# Design review: a minibinder against an Alteribacter phospholipase

The target is a phospholipase from Alteribacter, possibly one domain of the full protein. The binder is a 64-residue minibinder. Every structure and binding effect described here was computed; none was measured.

Target sequence: MGQRGESFDDMKVYGMPKVAAERDIPAVVVSPVCPETTTWIEELDALHSLIIHAVREYRVDPECIYLTGLSMGGFGTWHLAEKYPYLFAAAAPICGGALHEFGFLDRIHRIAHLPVWTFHGAKDDVVPIERTQILVDRLRQEGGNVEFTVYPEADHDSWTETYDDPRLMDWLFRHRNTEVDLYRKG

Starting binder, the first parent sequence: MTEIEPHYPDRGGRLRRYRLVVYRPPDVQPRSGPPVVDDELVEDLEPNEDVETQLSIILRPLPR

Folding the sequences together gives this model.
């Protein structure tokens, strides 16, 4: 459950797909299943294409596009936001980090303007909290707009608490991307 | 809740097929549907660890 290639039914029992259905979220929520043969880090340009198509398909307000993901999807959230720094109005990476961490740290200033609220369990032994902490620390040094919530008793599952809290969606929807550029890369 | 399998171009123009779970509010309708794809080959990659992968894009529609 929760891995690459998971079924549609498995996707709907946790995370944003579950919350969107339970709360009748006033937004389109698109949740791709990561293919078995890849990682989200390798899929950034295809994810961009997906978003561009969704904007047209659902007559989306281009100032109101948001990104969230957990675990490997949290890595995808950080990396997609950095690669397209003017695509999203806000981002919420959960229990994630950055691949090729030192290089990512050199580039993280590119999203200093982006509101980020990131979450991690202090006892996470799958993705150590330091993977998020180092990104948060560097963003703050760059004058970034980052909030970081630590769950002191949580292990790898820090997404259930996060998504169950209606404050996340309220926080996301407070942001508009008035500098939107759907195609600009960092 | 809709379950579709559209294709999207990656770098270099190769098409990536995704299985999507799409939640739509009741008053939001799709215009045309996902891009059409015939057949393709997906590169064989070594599987990574079984870790959670969920990622979601949240998109607010324009006012009616």
């Amino acid at each position: 459950m929760g891995q690459r290639g998971e079924s549609f039914d498995d996707m709907k029992v946790y995370g944003m797909p579950k919350v969107a259905a339970e709360r009748d979220i006033p937004a389109v929520v698109v949740s791709p299943v990561c293919p078995e043969t890849t990682t989200w880090i390798e899929e950034l340009d295809a994810l961009h294409s997906l978003i561009i198509h969704a904007v047209r398909e659902y007559r989306v307000d281009p100032e109101c596009i948001y990104l969230t993901g957990l675990s490997m999807g949290g890595f995808g959230t950080w990396h997609l936001a950095e690669k397209y720094p003017y695509l999203f109005a806000a981002a919420a990476p959960i229990c994630g980090g950055a691949l090729h961490e030192f290089g990512f740290l050199d580039r993280i200033h590119r999203i200093a303007h982006l509101p980020v609220w990131t979450f991690h369990g202090a006892k996470d032994d799958v993705v150590p909290i330091e993977r998020t902490q180092i990104l948060v620390d560097r963003l703050r040094q760059e004058g970034g707009n980052v909030e970081f919530t630590v769950y002191p008793e949580a292990d790898h599952d820090s997404w259930t608490e996060t998504y169950d809290d209606p404050r996340l969606m309220d926080w996301l929807f407070r942001h508009r991307n008035t500098e939107v550029d759907l195609y600009r890369k960092g | 809740m809709t379950e579709i399998e559209p294709h999207y171009p990656d770098r270099g123009g190769r098409l990536r097929r995704y299985r999507l779970v799409v939640y739509r509010p009741p008053d939001v309708q799709p215009r045309s549907g996902p891009p059409v794809v015939d057949d393709e080959l997906v590169e064989d990659l070594e599987p990574n660890e079984d870790v959670e992968t969920q990622l979601s894009i949240i998109l607010r529609p324009l006012p009616r």

The site was largely apolar and rich in strand edges. Binder strand 2 paired with target strand V28-V33, and binder strand 3 ran between that strand and target strand Y66-L70. Around them lay target helix residues F8, M11 and K12 on one side, A46, S49, L50 and H53 on another, and E57 and Y58 at the rim. Binder loop residue E52 reached H156 and the backbone of M72.

## Strand 3, strand 2 and the rim loops

The first variant was L55->A. Binder L55, in strand 3, packed on target W40, L67, G73 and G76. After L55->A, the predicted affinity for the target was the same, and the parent sequence stood. A55 made only light contact with W40, G73 and their neighbors. Alanine is much smaller, so thinner packing was unsurprising, but the contacts don't explain why it cost nothing.

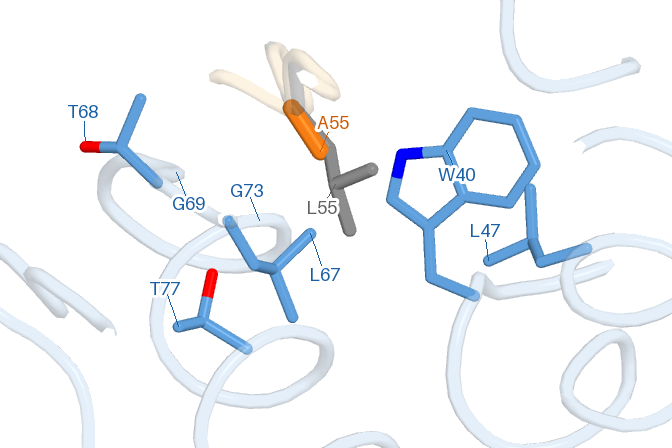
Close-up of L55->A near target W40, L67 and G73, with the old side chain gray, the new one orange and the target blue. These views use one predicted model apiece and draw its polar contacts as dashes; a bond that most other predictions lack is treated as absent in the text.

The next variant paired two loop replacements, R31->K + E49->A. R31 bonded with E57 backbone to backbone and packed on E57 and R59, while E49 only brushed target R4. Binder with R31->K + E49->A: predicted to be a hit comparable to the parent sequence, which was kept. K31 held on to E57 but no longer packed on R59, and the backbone of A49 bonded to R4. Lysine keeps the positive charge beside E57, which may be why the swap was tolerated.

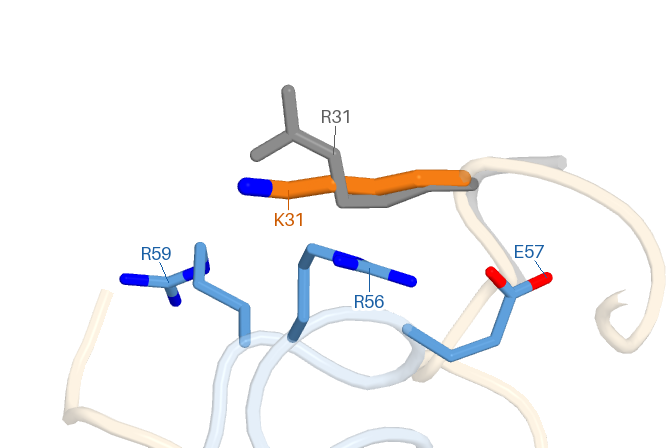
Close-up of R31->K at target R56, E57 and R59.

L20->Q tested the middle of strand 2, where L20 packed on target V30, P32 and L50. The variant was set against the parent sequence, and its predicted binding was indistinguishable, so L20 stayed. Q20 packed only on P32, and binder L59 lost its packing on V30. A polar side chain would be expected to suit this apolar patch poorly; the contacts don't show what made up for it.

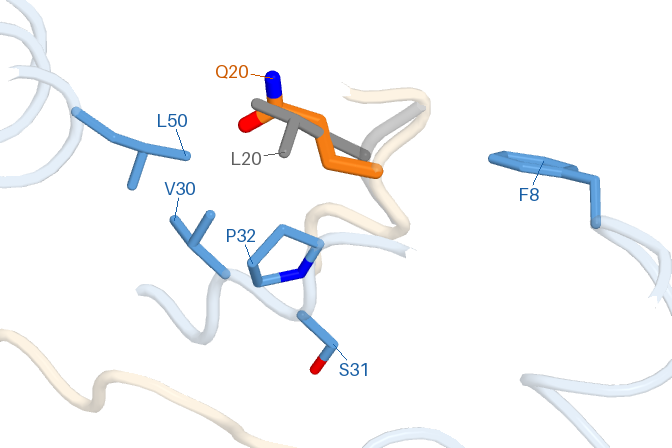
Close-up of L20->Q beside target V30, P32 and L50.

E43->Q changed a loop residue whose backbone bonded to target T37. Modeling suggested that, upon E43->Q, the binder retained its affinity for the target; the parent sequence did not change. Q43 had no steady contact. The side chain of E43 had made no steady contact either, so removing its charge probably mattered little.

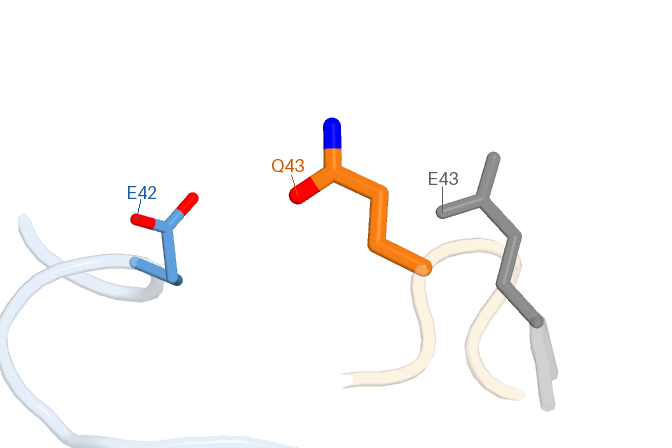
Close-up of E43->Q near target E42.

At V28->H, the binder's own V28, in a loop, packed on target Y58. The modeled complex suggested that V28->H, versus the parent sequence, did not change binding to the target, and valine was retained. H28 packed on target V28 as well as Y58, and its side chain bonded to the backbone of Y58. Why these extra contacts brought no predicted gain is unclear.

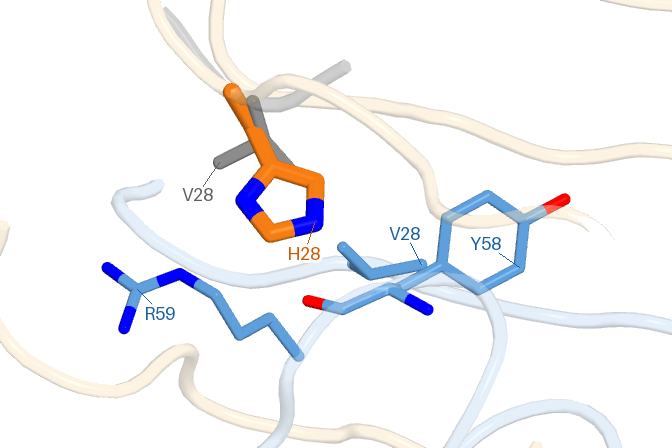
Close-up of V28->H at target V28, Y58 and R59.

S32->N altered a loop residue that bonded to target E57 through both its backbone and its side chain. After S32->N, predicted affinity was the same, and S32 remained. N32 touched E57 only lightly, while the side chain of binder R31 picked up a bond to the backbone of R56. That new bond may have offset the loss.

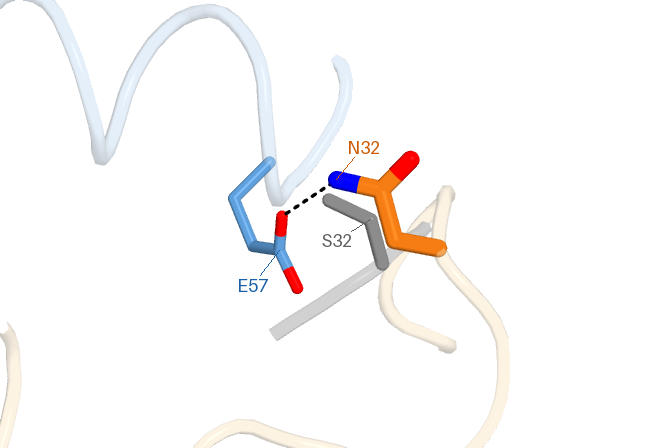
Close-up of S32->N at target E57.

I57->V was a trim within strand 3, where I57 paired with the backbone of target V30 and packed on I51. Binder with I57->V: a hit comparable to the parent sequence, by prediction, and isoleucine was kept. V57 preserved both contacts. The two side chains are similar in shape and equally apolar, which likely explains the tie.

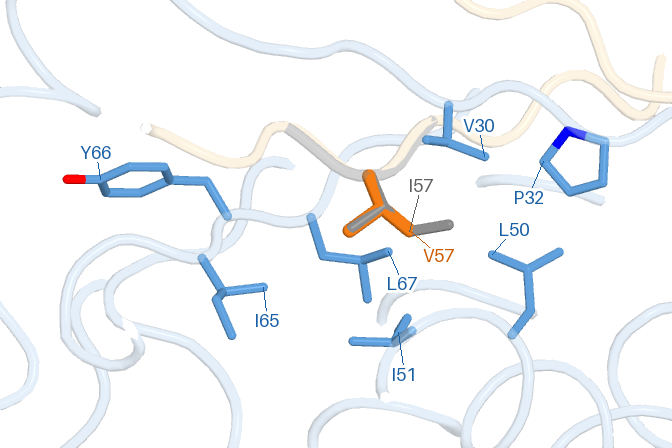
Close-up of I57->V among target V30, I51 and neighboring apolar residues.

## Strand 1 and the loop leading into strand 3

H7->F moved the work to strand 1, where H7 had no steady contact with the target. The variant was set against the parent sequence, and its predicted binding was superior, so F7 was carried forward. F7 packed on S49, L50 and H53. Nearby, binder T2 now packed on K12 and P9 on A46, although binder E3 lost its salt bridge with K12. The likely reason is that a large aromatic side chain filled space the histidine had left unused.

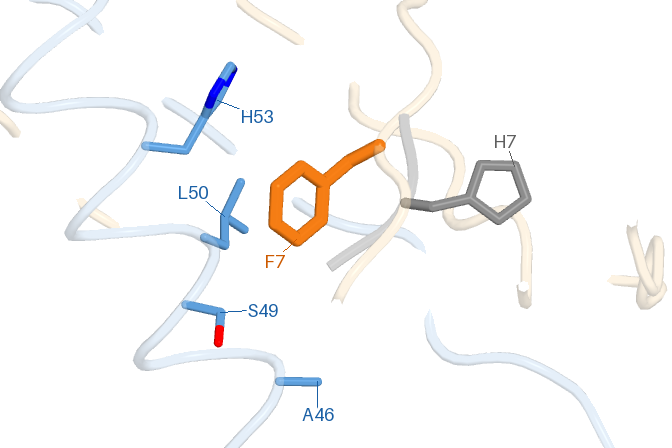
Close-up of H7->F against target A46, S49, L50 and H53.

V51->P replaced a loop residue that packed on target M72. Modeling suggested that, upon V51->P, the binder gained affinity for the target, and P51 joined the parent sequence. P51 packed on Y14 instead, while binder E52 now packed on S71 and kept its reach to H156. Proline restricts the backbone, which may have helped settle this loop.

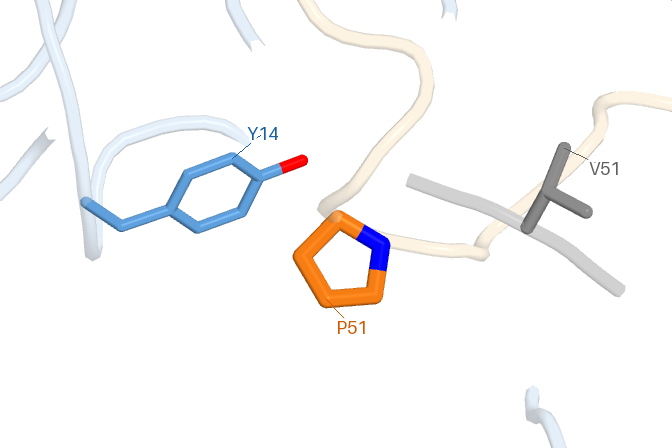
Close-up of V51->P by target Y14, with the old binder laid onto the new pose.

P9->L + R24->L put two leucines on neighboring strands. P9 packed on target A46, and R24 on Y58. The modeled complex suggested that P9->L + R24->L, versus the parent sequence, tightened binding to the target, and both replacements were carried forward. L9 still packed on A46; L24 packed on V28 as well as Y58. Swapping a charged side chain for an apolar one plausibly suited that surface, but the two replacements were never separated.

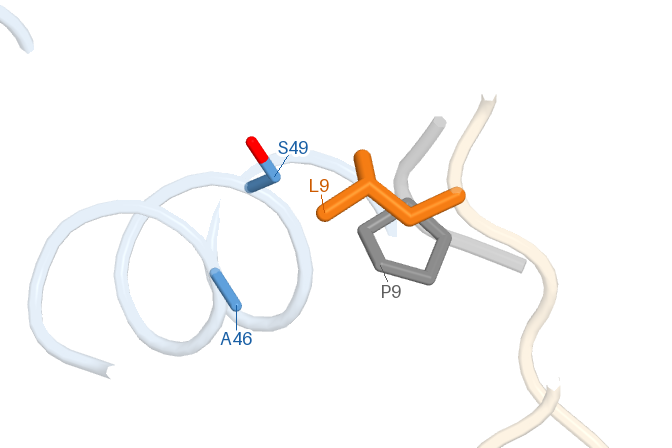
Close-up of P9->L at target A46 and S49.

F7->N returned to position 7, where F7 packed on target S49, L50 and H53. After F7->N, predicted affinity was far lower, and F7 stayed. N7 made no steady contact, and binder T2 and I4 lost their packing on K12 and F8. A small polar side chain probably could not replace the apolar contact of the ring.

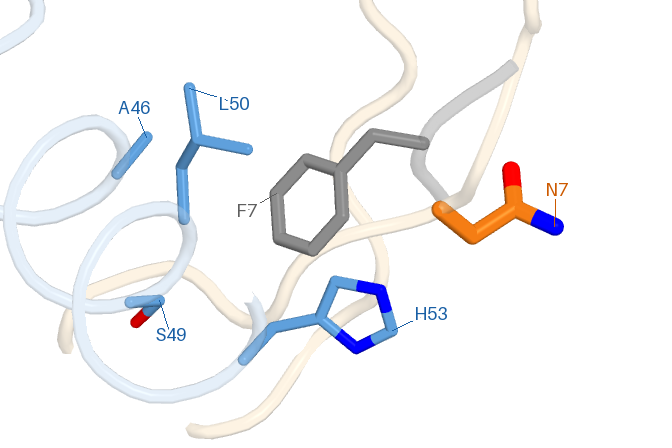
Close-up of F7->N at target A46, S49, L50 and H53.

P51->Y revisited the loop, where P51 packed on target M1 and Y14. Binder with P51->Y: a weaker hit than the parent sequence, by prediction, so proline was kept. Y51 only grazed T39 and M72, and binder E52 lost its packing on S71. The bulkier, less constrained residue seems to have disturbed the loop.

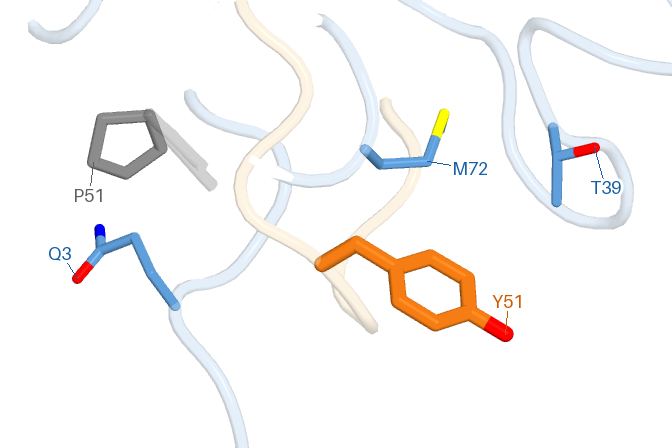
Close-up of P51->Y near target Q3, T39 and M72, with the old binder laid onto the new pose.

T2->Q + R16->Q changed two polar positions. T2 packed on target K12, and R16 formed a salt bridge with E43. The variant was set against the parent sequence, and its predicted binding was indistinguishable; neither replacement was adopted. Q2 packed on P17 and bonded to its backbone through the side chain, while Q16 had no steady contact. The gain at one site may have balanced the lost charge pair at the other.

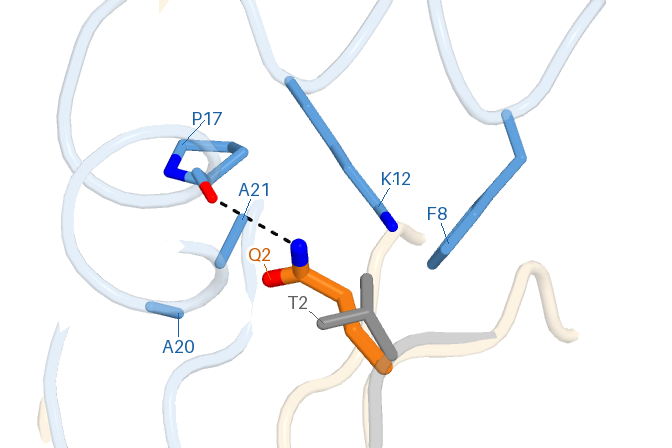
Close-up of T2->Q around target K12 and P17.

## The strand 3 pocket and the outer contacts

L55->F enlarged the side chain that packed on target W40, L47, L67, G73 and G76. Modeling suggested that, upon L55->F, the binder retained its affinity for the target, and leucine stayed. F55 kept those contacts and added P32 and L80, while binder Y18 lost its packing on E43. With alanine also tolerated here, side-chain size does not appear decisive at position 55.

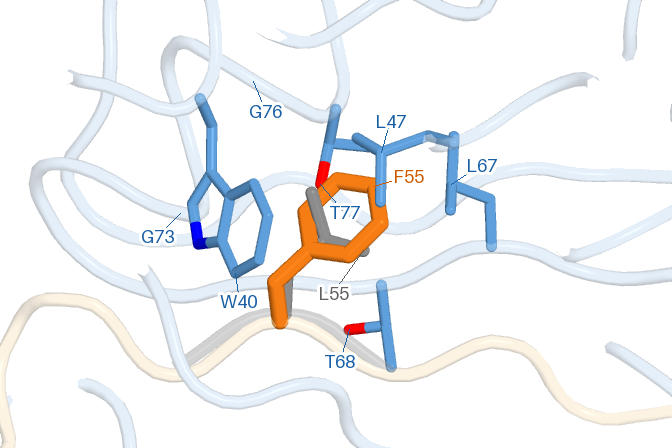
Close-up of L55->F in the pocket of target W40, L47, L67, G73 and G76.

Y23->F + R60->K made two conservative replacements. Y23 paired with the backbone of target V29 and packed on A20, A21 and D24; R60 paired with D61 and C64 and packed on Y66 and F173. The modeled complex suggested that Y23->F + R60->K, versus the parent sequence, did not change binding to the target, and neither was adopted. F23 kept its backbone pairing, and K60 kept every contact. Aromaticity at one site and positive charge at the other were preserved, which fits the result.

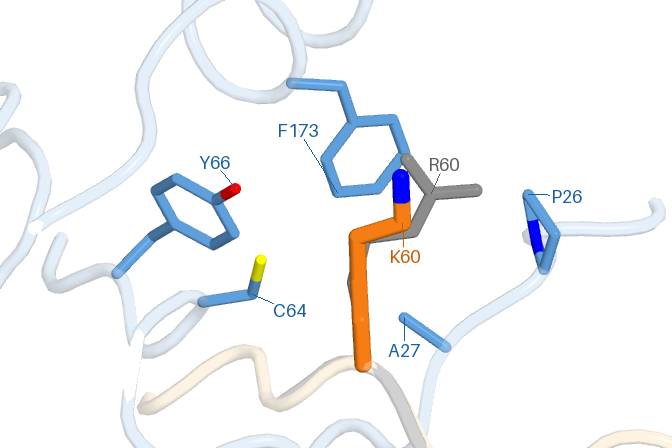
Close-up of R60->K at target C64, Y66 and F173.

E5->R + E49->D changed two acidic residues with little to hold: E5 brushed target Y58, and E49 had no steady contact. After E5->R + E49->D, predicted affinity was the same, and the parent sequence stood. R5 formed a salt bridge with E57 and a bond to Y58, as opposite charges would allow, yet no net gain followed. D49 merely grazed S7.

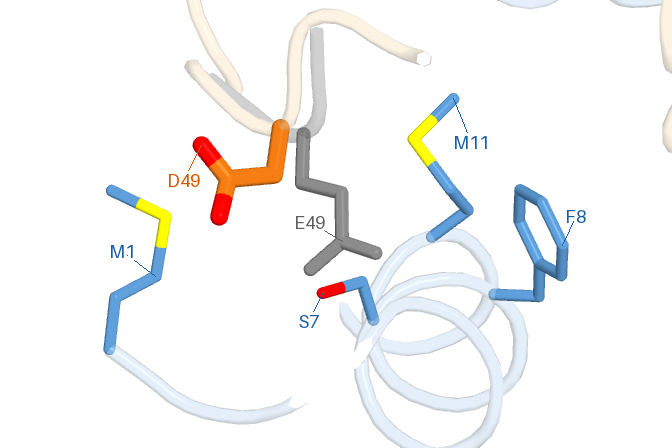
Close-up of E49->D near target M1, S7, F8 and M11.

N48->K altered a loop residue that paired with the backbone of target C34 and packed on E36. Binder with N48->K: a weaker hit than the parent sequence, by prediction, and asparagine was kept. K48 actually gained local contacts, including side-chain bonds to the backbones of E36 and T38. However, binder E52 lost its packing on S71, as it had with P51->Y, so the cost may lie in the neighboring loop.

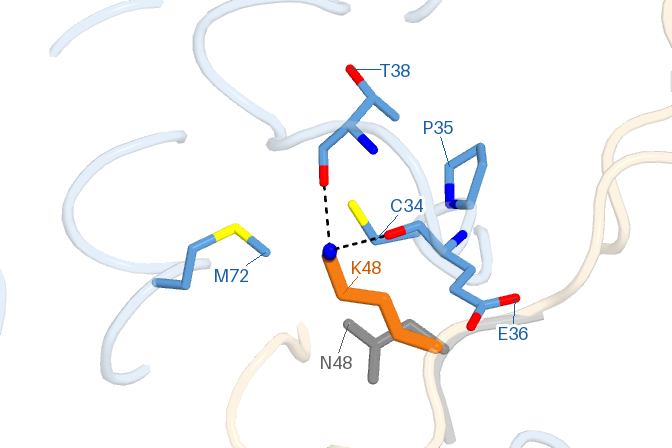
Close-up of N48->K at target C34, P35, E36, T38 and M72.

E5->D shortened the acidic side chain that brushed target Y58. The variant was set against the parent sequence, and its predicted binding was inferior, so E5 stayed. D5 touched Y58 just as lightly. Binder G33 lost a backbone bond to E57, but the same loss accompanied E5->R + E49->D without penalty, so the contacts leave this result unexplained.

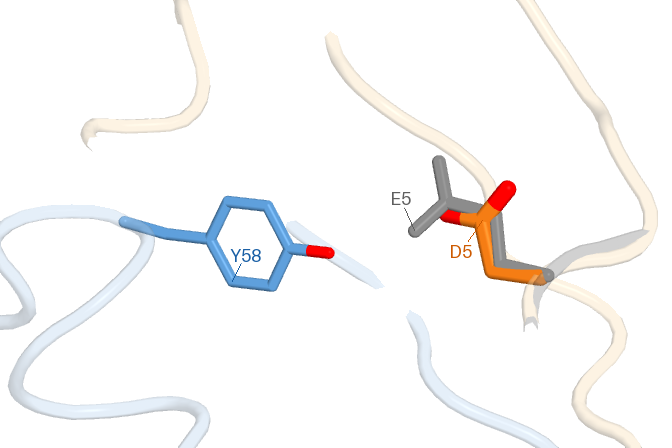
Close-up of E5->D at target Y58.

## The resulting binder and what the site wants

The overall best was the parent sequence carrying H7->F, V51->P, P9->L and R24->L. It was predicted to bind far better than the starting design, with a confidently modeled interface.

Final binder sequence: MTEIEPFYLDRGGRLRRYRLVVYLPPDVQPRSGPPVVDDELVEDLEPNEDPETQLSIILRPLPR

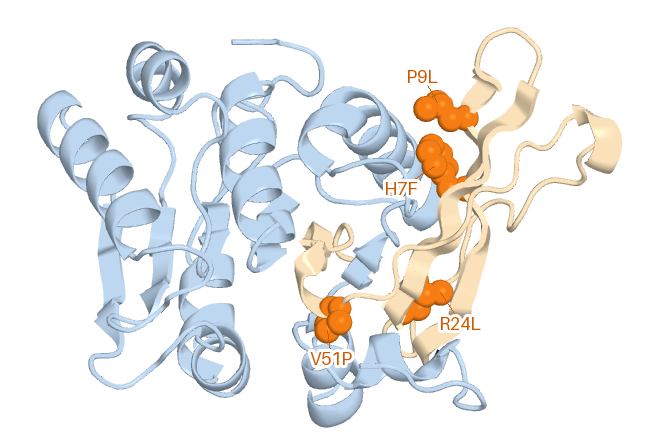
The whole final complex, with the target pale blue, the binder pale orange and the side chains that differ from the start shown as orange spheres.

The predictions favor a binder that keeps its strand pairing with target V28-V33 and Y66-L70 and adds apolar side chains around it. The clearest single position is 7, which wants a large aromatic residue against S49, L50 and H53; histidine was weaker, and asparagine far weaker. Position 51 favors proline over both valine and tyrosine. Leucines at 9 and 24 are favored as a pair, with their separate shares unknown.

Positions 55 and 57 accepted other apolar side chains, and position 20 even accepted glutamine, so they offer room for change but no demonstrated gain. At the rim, a positive charge at 31 suits E57. The predictions advise against lysine at 48 and aspartate at 5. They also caution against counting contacts: several variants gained local bonds without binding better, and N48->K gained them while binding worse.